Substitutions in a minibinder against a Planctomycetaceae carboxypeptidase regulatory-like domain-containing protein

The binder covers a surface made mostly of loops, rich in serine, glycine, proline and aspartate, beside strands that present a tyrosine and an arginine. This surface belongs to the target, a carboxypeptidase regulatory-like domain-containing protein from Planctomycetaceae. All structures and effects on binding are computed, so they are plausible estimates rather than measurements.

Target sequence: MRQLSFLMLLNILLITGCSKGGSDAPALTSVSGVVMSKGKPMPGVNLEFRPEKSGAPSYATTNETGEFVLSYSDGREGAVPGSHTVKMIESFAPTSADGGDSPPPARPPGPPKEKTMKIEVKEDTTSMELSFD

Starting binder sequence: SELYRLMMNFIFGYRYLSERERRRVRRKIRRVARENGLSEREVERFFRYVERYPPDYAQFYFQRLFRRYLRRRQ

This is the structural model for those sequences.
């Protein structure tokens, strides 16, 4: 029994030197802007900013004035810097808040038609204007 | 809302996150859900859908779940 205690002490020393959980999340920069179509703001648009090199995507939904602020996949505000492929996705219409008994579709709708563009995300990218026309 | 945004981002972003990042986001969603009255059972079912199904399908389940939750809050 004492030999097992000695071996446990040795293993504890090795473990403490080895595992340090730090944040491995990438640095983000704030990204905001507006989505326009034919000179008018587009409310309710879902956006995906997918980085071309490394990192996870960032998402937003435009408000009533077509404005958006990106959120990274892990919930923090912003996006990784660099070139992104930006895609507009139609949202599912949520069922009414009045709680009707409408049955769900037999399966989810397919993805929306893909319209994409390439956008460079730089530090402090604010007031960006997007158009998918 | 913060809860809605976190859950939606997890649906679409899950496959791009490392396992360490996924654990961190799950903990955050559990905390925010608890603070906002979404039950632990509902949150764990949501995680199973995100992990098992394509994002479009997981989003459909989530919209139904979240509508029901909003009705409870009025």
């Amino acid at each position: 029994m004492r030999q097992l205690s000695f071996l446990m002490l040795l293993n504890i020393l090795l473990i403490t030197g080895c595992s340090k959980g730090g944040s491995d999340a990438p640095a983000l920069t704030s990204v905001s802007g507006v989505v326009m179509s034919k000179g008018k703001p587009m409310p309710g648009v879902n956006l995906e900013f997918r980085p071309e090199k490394s990192g996870a995507p960032s998402y937003a939904t435009t408000n009533e004035t077509g404005e958006f602020v990106l959120s990274y996949s892990d919930g923090r505000e912003g996006a990784v810097p660099g070139s992104h492929t930006v895609k507009m996705i139609e949202s599912f219409a949520p069922t009414s808040a009045d709680g009707g008994d409408s049955p769900p579709p037999a399966r989810p709708p397919g993805p929306p038609k893909e319209k994409t563009m390439k956008i460079e995300v730089k530090e402090d990218t604010t007031s960006m204007e997007l158009s998918f026309d | 809302s913060e809860l809605y945004r976190l859950m939606m981002n997890f649906i679409f972003g899950y496959r791009y996150l490392s396992e360490r990042e996924r654990r961190r986001v799950r903990r955050k969603i559990r905390r925010v859900a608890r603070e906002n009255g979404l039950s632990e059972r509902e949150v764990e079912r949501f995680f199973r859908y995100v992990e098992r199904y394509p994002p479009d399908y997981a989003q459909f389940y989530f919209q139904r779940l979240f509508r029901r939750y909003l009705r409870r809050r009025q």

The binder has 74 residues in four helices. Initially, helix 1 lies against target Y59 and S71, helix 2 meets target D24 and D74, and helix 4 rests on target F92, P104 and P105. Residues not marked as the target's belong to the binder. Each mutant is made from, and compared with, the parent sequence, meaning the best design so far.

1. R5H+N9T+F10L+E21M makes predicted binding much weaker. In the parent, helix 1 residue R5 hydrogen-bonds to target S71 and G75, while N9 bonds to the backbone of target S71 and Y72. F10 grazes target S73, and E21 sits near the like-charged target D24. The mutant cannot be placed reliably, so disrupted hydrogen bonding is only a possible cause.

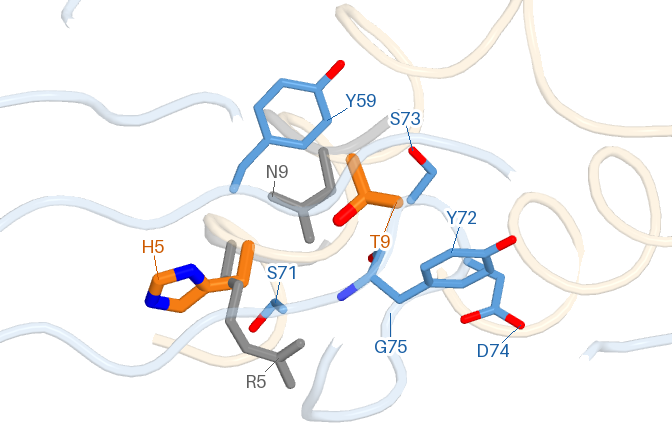
N9T and R5H overlaid on the parent pose, with old side chains gray, new ones orange, and target residues including Y59, S71 and Y72 blue. Here and below, any dashes link polar atoms that lie close in one sampled model; a bond that most other predictions lack is treated as absent in the text.

2. Y16D+R24Q+F60I+R71L is expected to be a much weaker binder. It removes the Y16 ring that lies against target R50, A56 and P57, the R24 charge that pairs with target D24, and the F60 ring beside target F92, P104 and P105. R71 is peripheral. No dependable arrangement emerges, and any of these losses could be responsible.

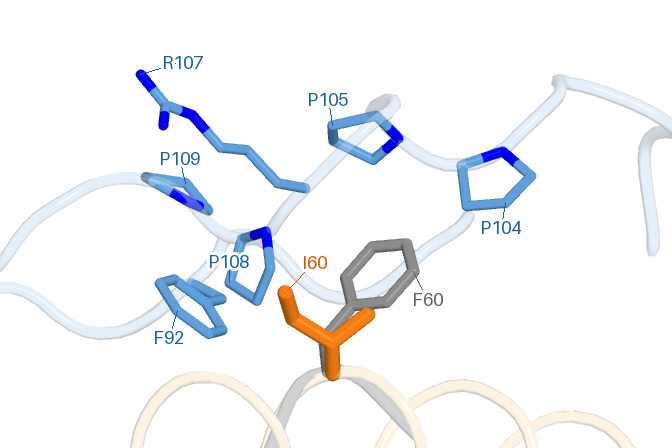
F60I on the parent pose, near target F92, P104 and P105.

3. With N9H+F12M+G13K+V25L, the modelled interface deteriorates sharply. The parent holds N9 and F12 against target Y59, and V25 against target D74. G13 just reaches target Y59 and S73, so a long lysine there may crowd helix 1, although the mutant's placement is too uncertain to confirm this.

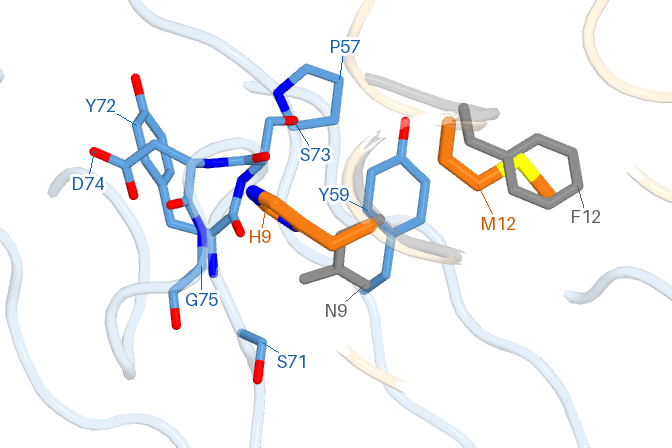
N9H and F12M on the parent pose, with target Y59 and S71 to G75.

4. F12L+R20G is predicted to be helpful, and this mutant becomes the parent sequence. Leucine keeps both the backbone hydrogen bond and the packing with target Y59, so neither needs an aromatic ring at position 12. In helix 2, position 20 only skims target D24 before and after. These similar contacts leave the gain unexplained.

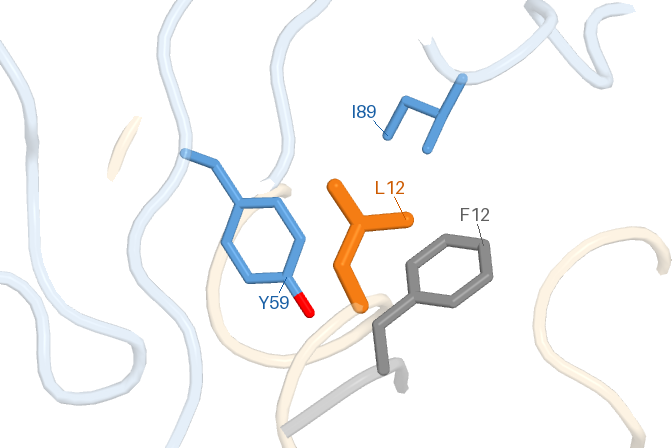
F12L beside target Y59 and I89.

5. Predicted binding is weaker for Y61V+R64K+R68K, all in helix 4. R64 rests against target D98 and R68 brushes target G100 and D101, whereas neither lysine holds a contact. Positive charge alone may not replace arginine's broad, flat end group. Position 61 stays off the target, but losing its ring could affect the binder's own packing.

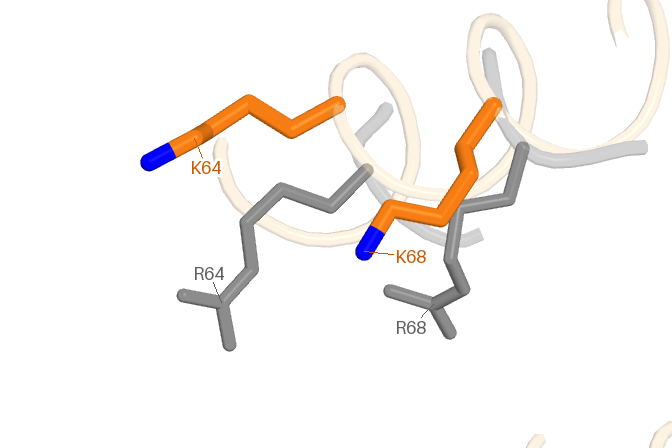
R64K and R68K, with the parent overlaid on the mutant pose.

6. L17Y+Q59S+R67V is predicted to be very harmful. L17, in the loop after helix 1, nestles against target S73. In helix 4, Q59 contacts target F92 and bonds to its backbone, while R67 grazes target S96 and A97. The mutant has no reliable pose, perhaps because tyrosine is too bulky for the space leucine occupies.

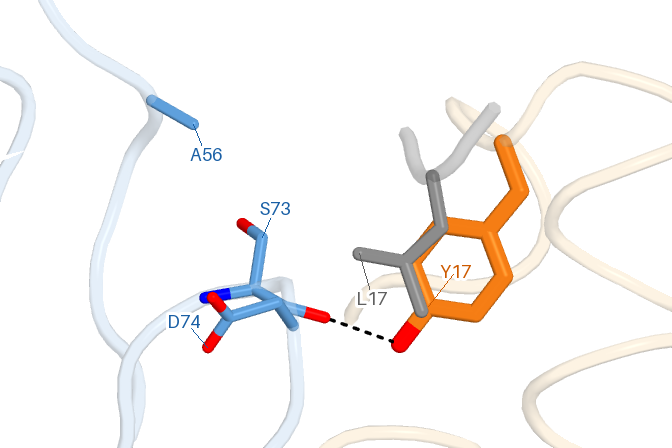
L17Y near target A56, S73 and D74.

7. The modelled interface deteriorates greatly with R24H+F60I+R68H. H24 loses the salt bridge to target D24 and only brushes target D74, I60 leaves target P104 and P105, and H68 makes no lasting contact. The binder shifts, and R5 loses its bond to target G75. Short, mostly neutral histidine probably replaces arginine poorly, and isoleucine lacks a flat face to lay against prolines.

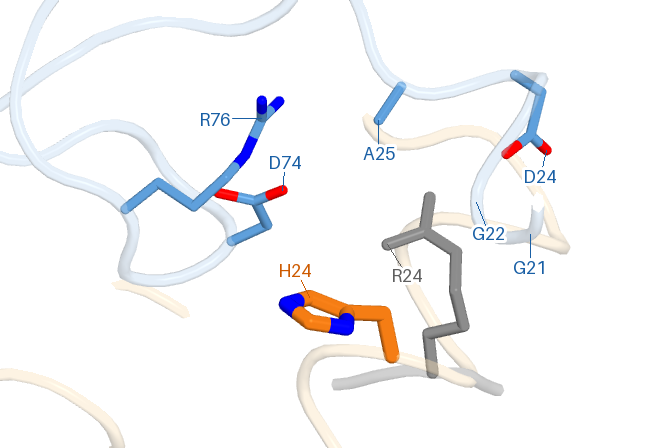
R24H with target D24, A25, D74 and R76.

8. Q59N+Y61E+Q63E is expected to be a weaker binder. The shorter N59 still touches target F92 but no longer bonds to its backbone. Position 61 remains off the interface, and position 63 stays marginal near target A93. Two added negative charges may suit helix 4 poorly, since it faces a loop carrying target D98 and D101.

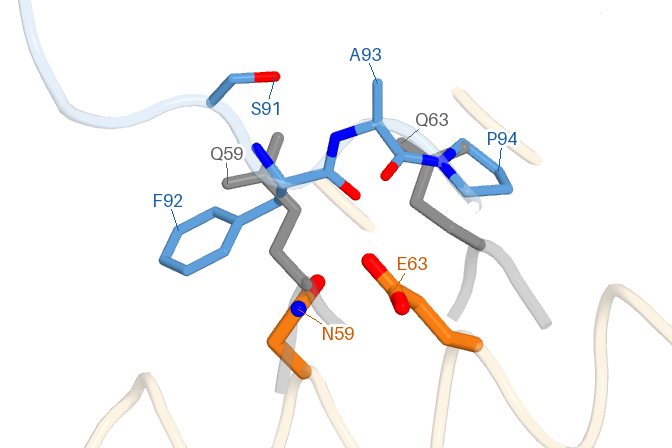
Q59N and Q63E beside target S91 to P94.

9. For G13N+R45Y+F60L+R68H, predicted binding is much weaker. The substitutions add bulk near target Y59 and S73, remove the helix 3 arginine that pairs with target D101, and take the F60 ring away from target P104 and P105. R68 has only glancing contacts. Without a trustworthy mutant pose, these effects cannot be separated.

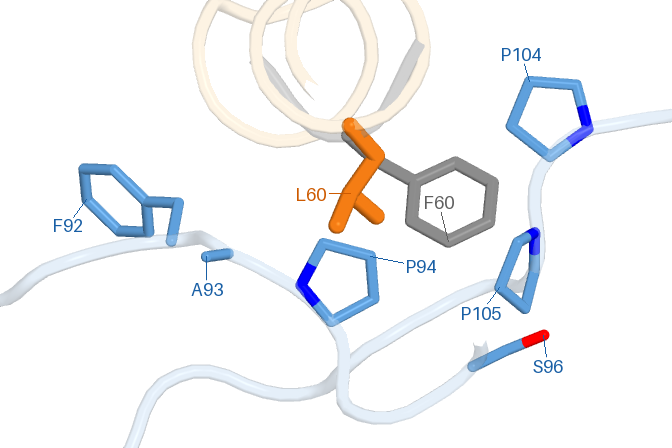
F60L on the parent pose, near target F92, P104 and P105.

10. R64T+R68Q is predicted to be harmful. Q68 gains packing against target G99 and a hydrogen bond to the backbone of target G100, but T64 loses touch with target D98. Together with mutant 5, this suggests that at least one of these arginines is useful beside the acidic loop.

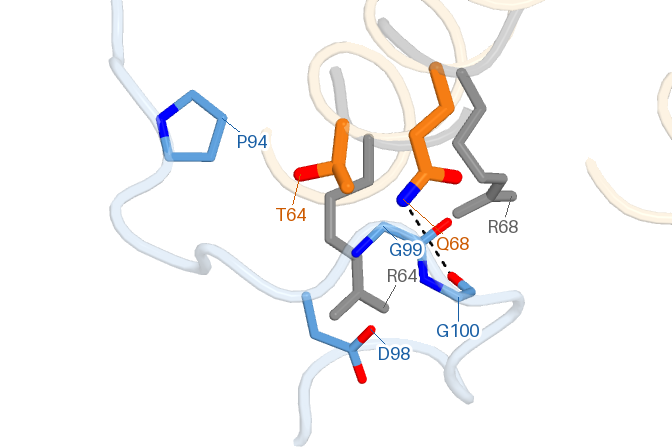
R64T and R68Q near target D98, G99 and G100, with the parent overlaid on the mutant pose.

11. L17Y+R45H gives much weaker predicted binding. It alters the packing against target S73 and the salt bridge to target D101, and the resulting complex is uncertain. Tyrosine 17 also appears in mutant 6, which strengthens the suspicion of crowding without isolating it.

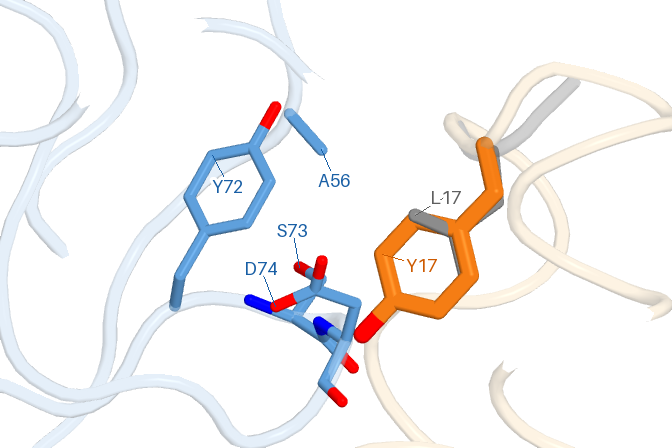
L17Y on the parent pose, with target A56 and Y72 to D74.

12. The modelled interface improves with V25T+R27E+P55V, and all three substitutions are carried forward. T25 lies against target D74 as valine did, and its hydroxyl may suit that charged neighbour better at a similar size. Positions 27 and 55 make no persistent target contact in either form, but could contribute through the binder's fold or charge.

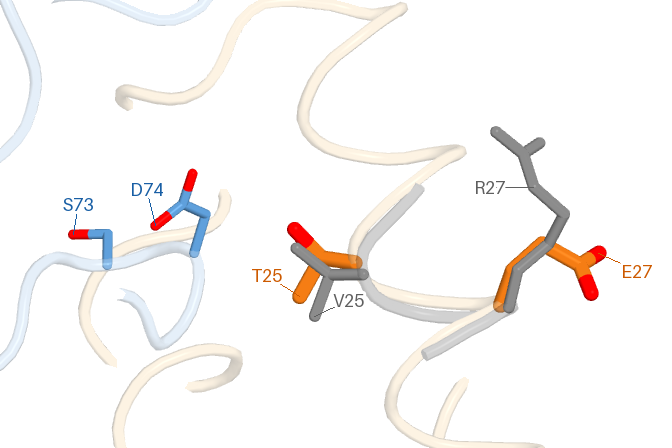
V25T and R27E with target S73 and D74.

13. N9F+E21Q+R24I+K28P is expected to be a far weaker binder. Phenylalanine cannot reproduce the side-chain bonds from N9 to the backbone of target S71 and Y72, nor can isoleucine form a salt bridge with target D24. In the parent, E21 touches target A25 and K28 skims target D74 to R76. Proline may also distort helix 2, though no reliable pose is available to check.

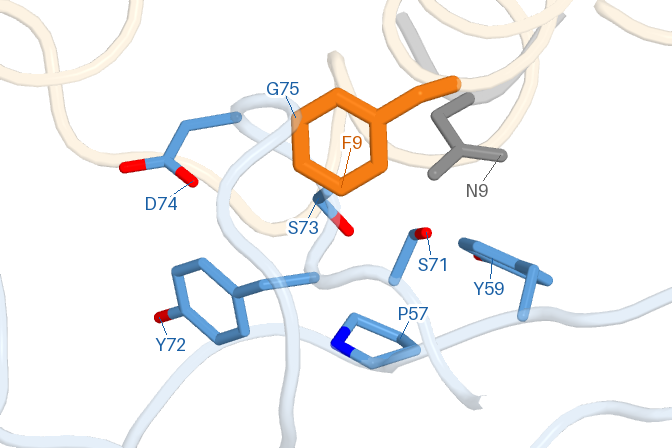
N9F on the parent pose, near target Y59 and S71 to G75.

14. Predicted binding is much weaker with R5Y+L12V+Q63I. In the parent, R5 leans on target S71, L12 lies against target Y59, and Q63 lightly touches target F92 and P94. The mutant's position is unresolved. Valine is shorter than leucine and less suited to helices, so it may loosen helix 1, as might a rigid ring at position 5.

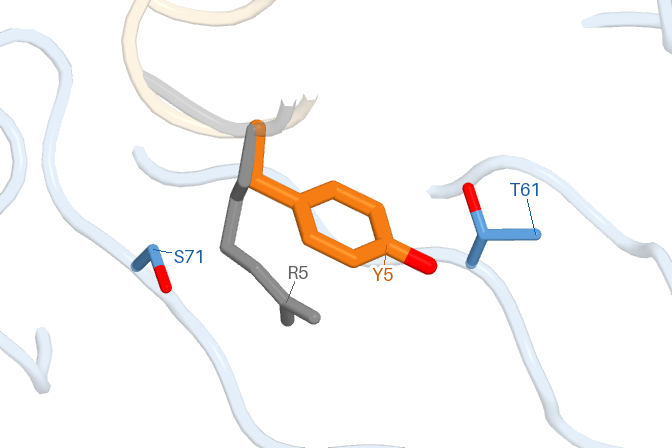
R5Y on the parent pose, beside target T61 and S71.

15. E2R+S18T+R34A+Q59K is expected to be a stronger binder and becomes the parent sequence. T18 gives up serine's hydrogen bond to target D24, K59 loses a faint contact with target F92, and positions 2 and 34 remain off the interface. The binder shifts: K28 gains a bond to the backbone of target D74, while Y57 releases target P104. The benefit may come from this repositioning, since the local contacts do not explain it.

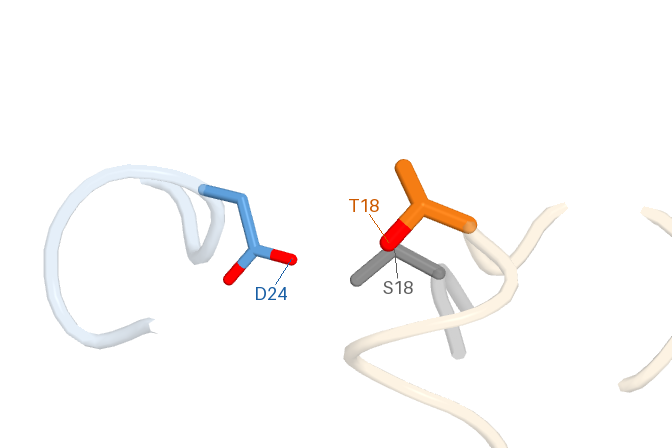
S18T beside target D24.

16. T18D+Q63L is predicted to be very harmful. D18 loses the light contact with target D24, while L63 newly grazes target S96 and A97 as the binder adopts a different pose. Repulsion between the two aspartates is a plausible cause.

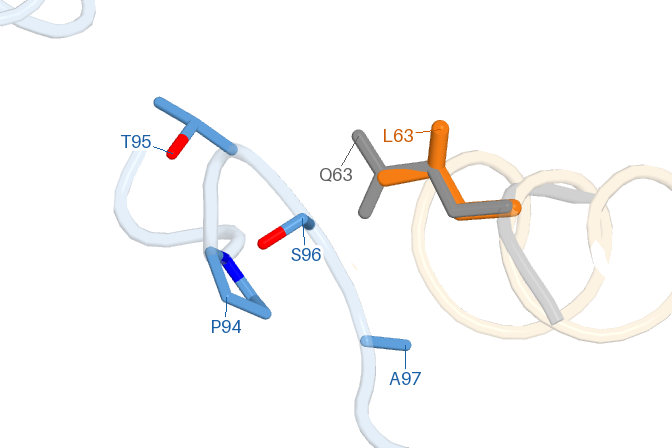
Q63L near target P94 to A97, with the parent overlaid on the mutant pose.

17. With R26A+V43A+F47L+L70A, the modelled interface deteriorates severely. None of these positions in helices 2 to 4 holds a target contact before or after, yet the binder sits differently. Shrinking three hydrophobic side chains may disturb the packing that aligns its helices.

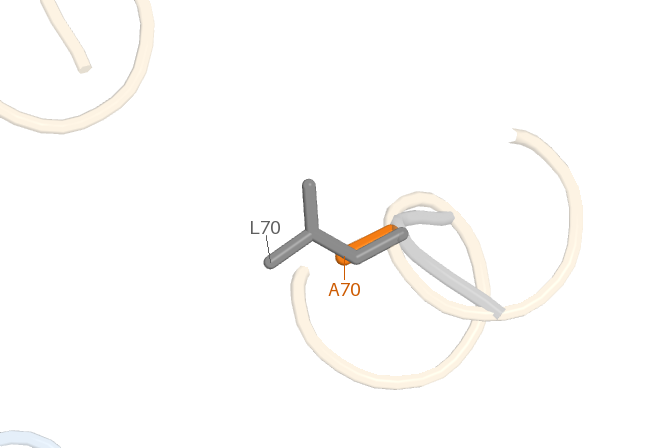
L70A, with the parent overlaid on the mutant pose.

18. R5K+L12M+G20R makes predicted binding weaker. M12 preserves the contacts with target Y59, and R20 gains a salt bridge to target D24. However, K5 brushes only target S71, where arginine also reached target Y59 and T61, and E21 loses its packing against target A25. An extra salt bridge thus does not guarantee a better prediction.

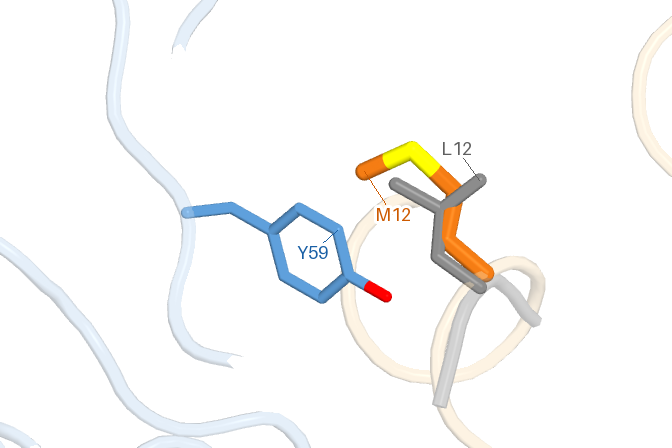
L12M beside target Y59.

The best design is mutant 15, which carries E2R+F12L+S18T+R20G+V25T+R27E+R34A+P55V+Q59K relative to the start. Its predicted binding is much stronger than that of the starting binder, and its interface is modelled with confidence.

Final binder sequence: SRLYRLMMNFILGYRYLTEGERRRTREKIRRVAAENGLSEREVERFFRYVERYPVDYAKFYFQRLFRRYLRRRQ

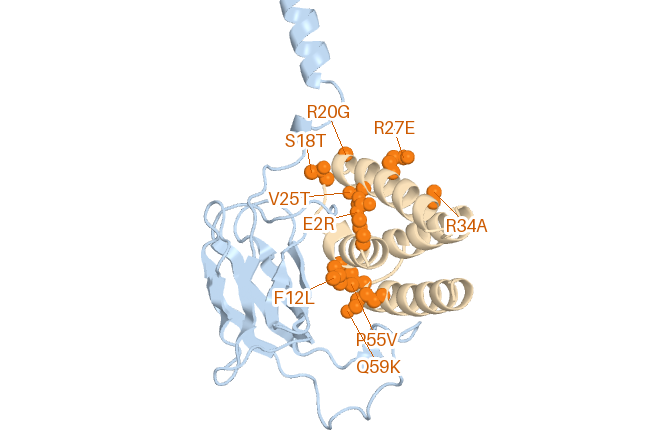
The final complex, with the target pale blue, the binder pale orange and side chains that differ from the start as orange spheres.

The predictions favor an interface carried by helices 1 and 2 and their connecting loop, although no substitution is tested alone. In helix 1, they favor a small amide at position 9 to bond to the backbone of target S71 and Y72, leucine at 12 against target Y59, glycine at 13, and tyrosine at 16 against target R50, A56 and P57. Leucine at 17 covers target S73. In helix 2, the preferred set is glycine at 20, glutamate at 21 against target A25, arginine at 24 to pair with target D24, and threonine at 25 with lysine at 28 to engage target D74.

The predictions disfavor added bulk at positions 9, 13 and 17, replacement of R24, and new acidic residues at 18 or in helix 4. They also favor keeping F60, the arginines at 45, 64 and 68, and the hydrophobic residues at 43, 47 and 70, even though these lie outside the main final contacts.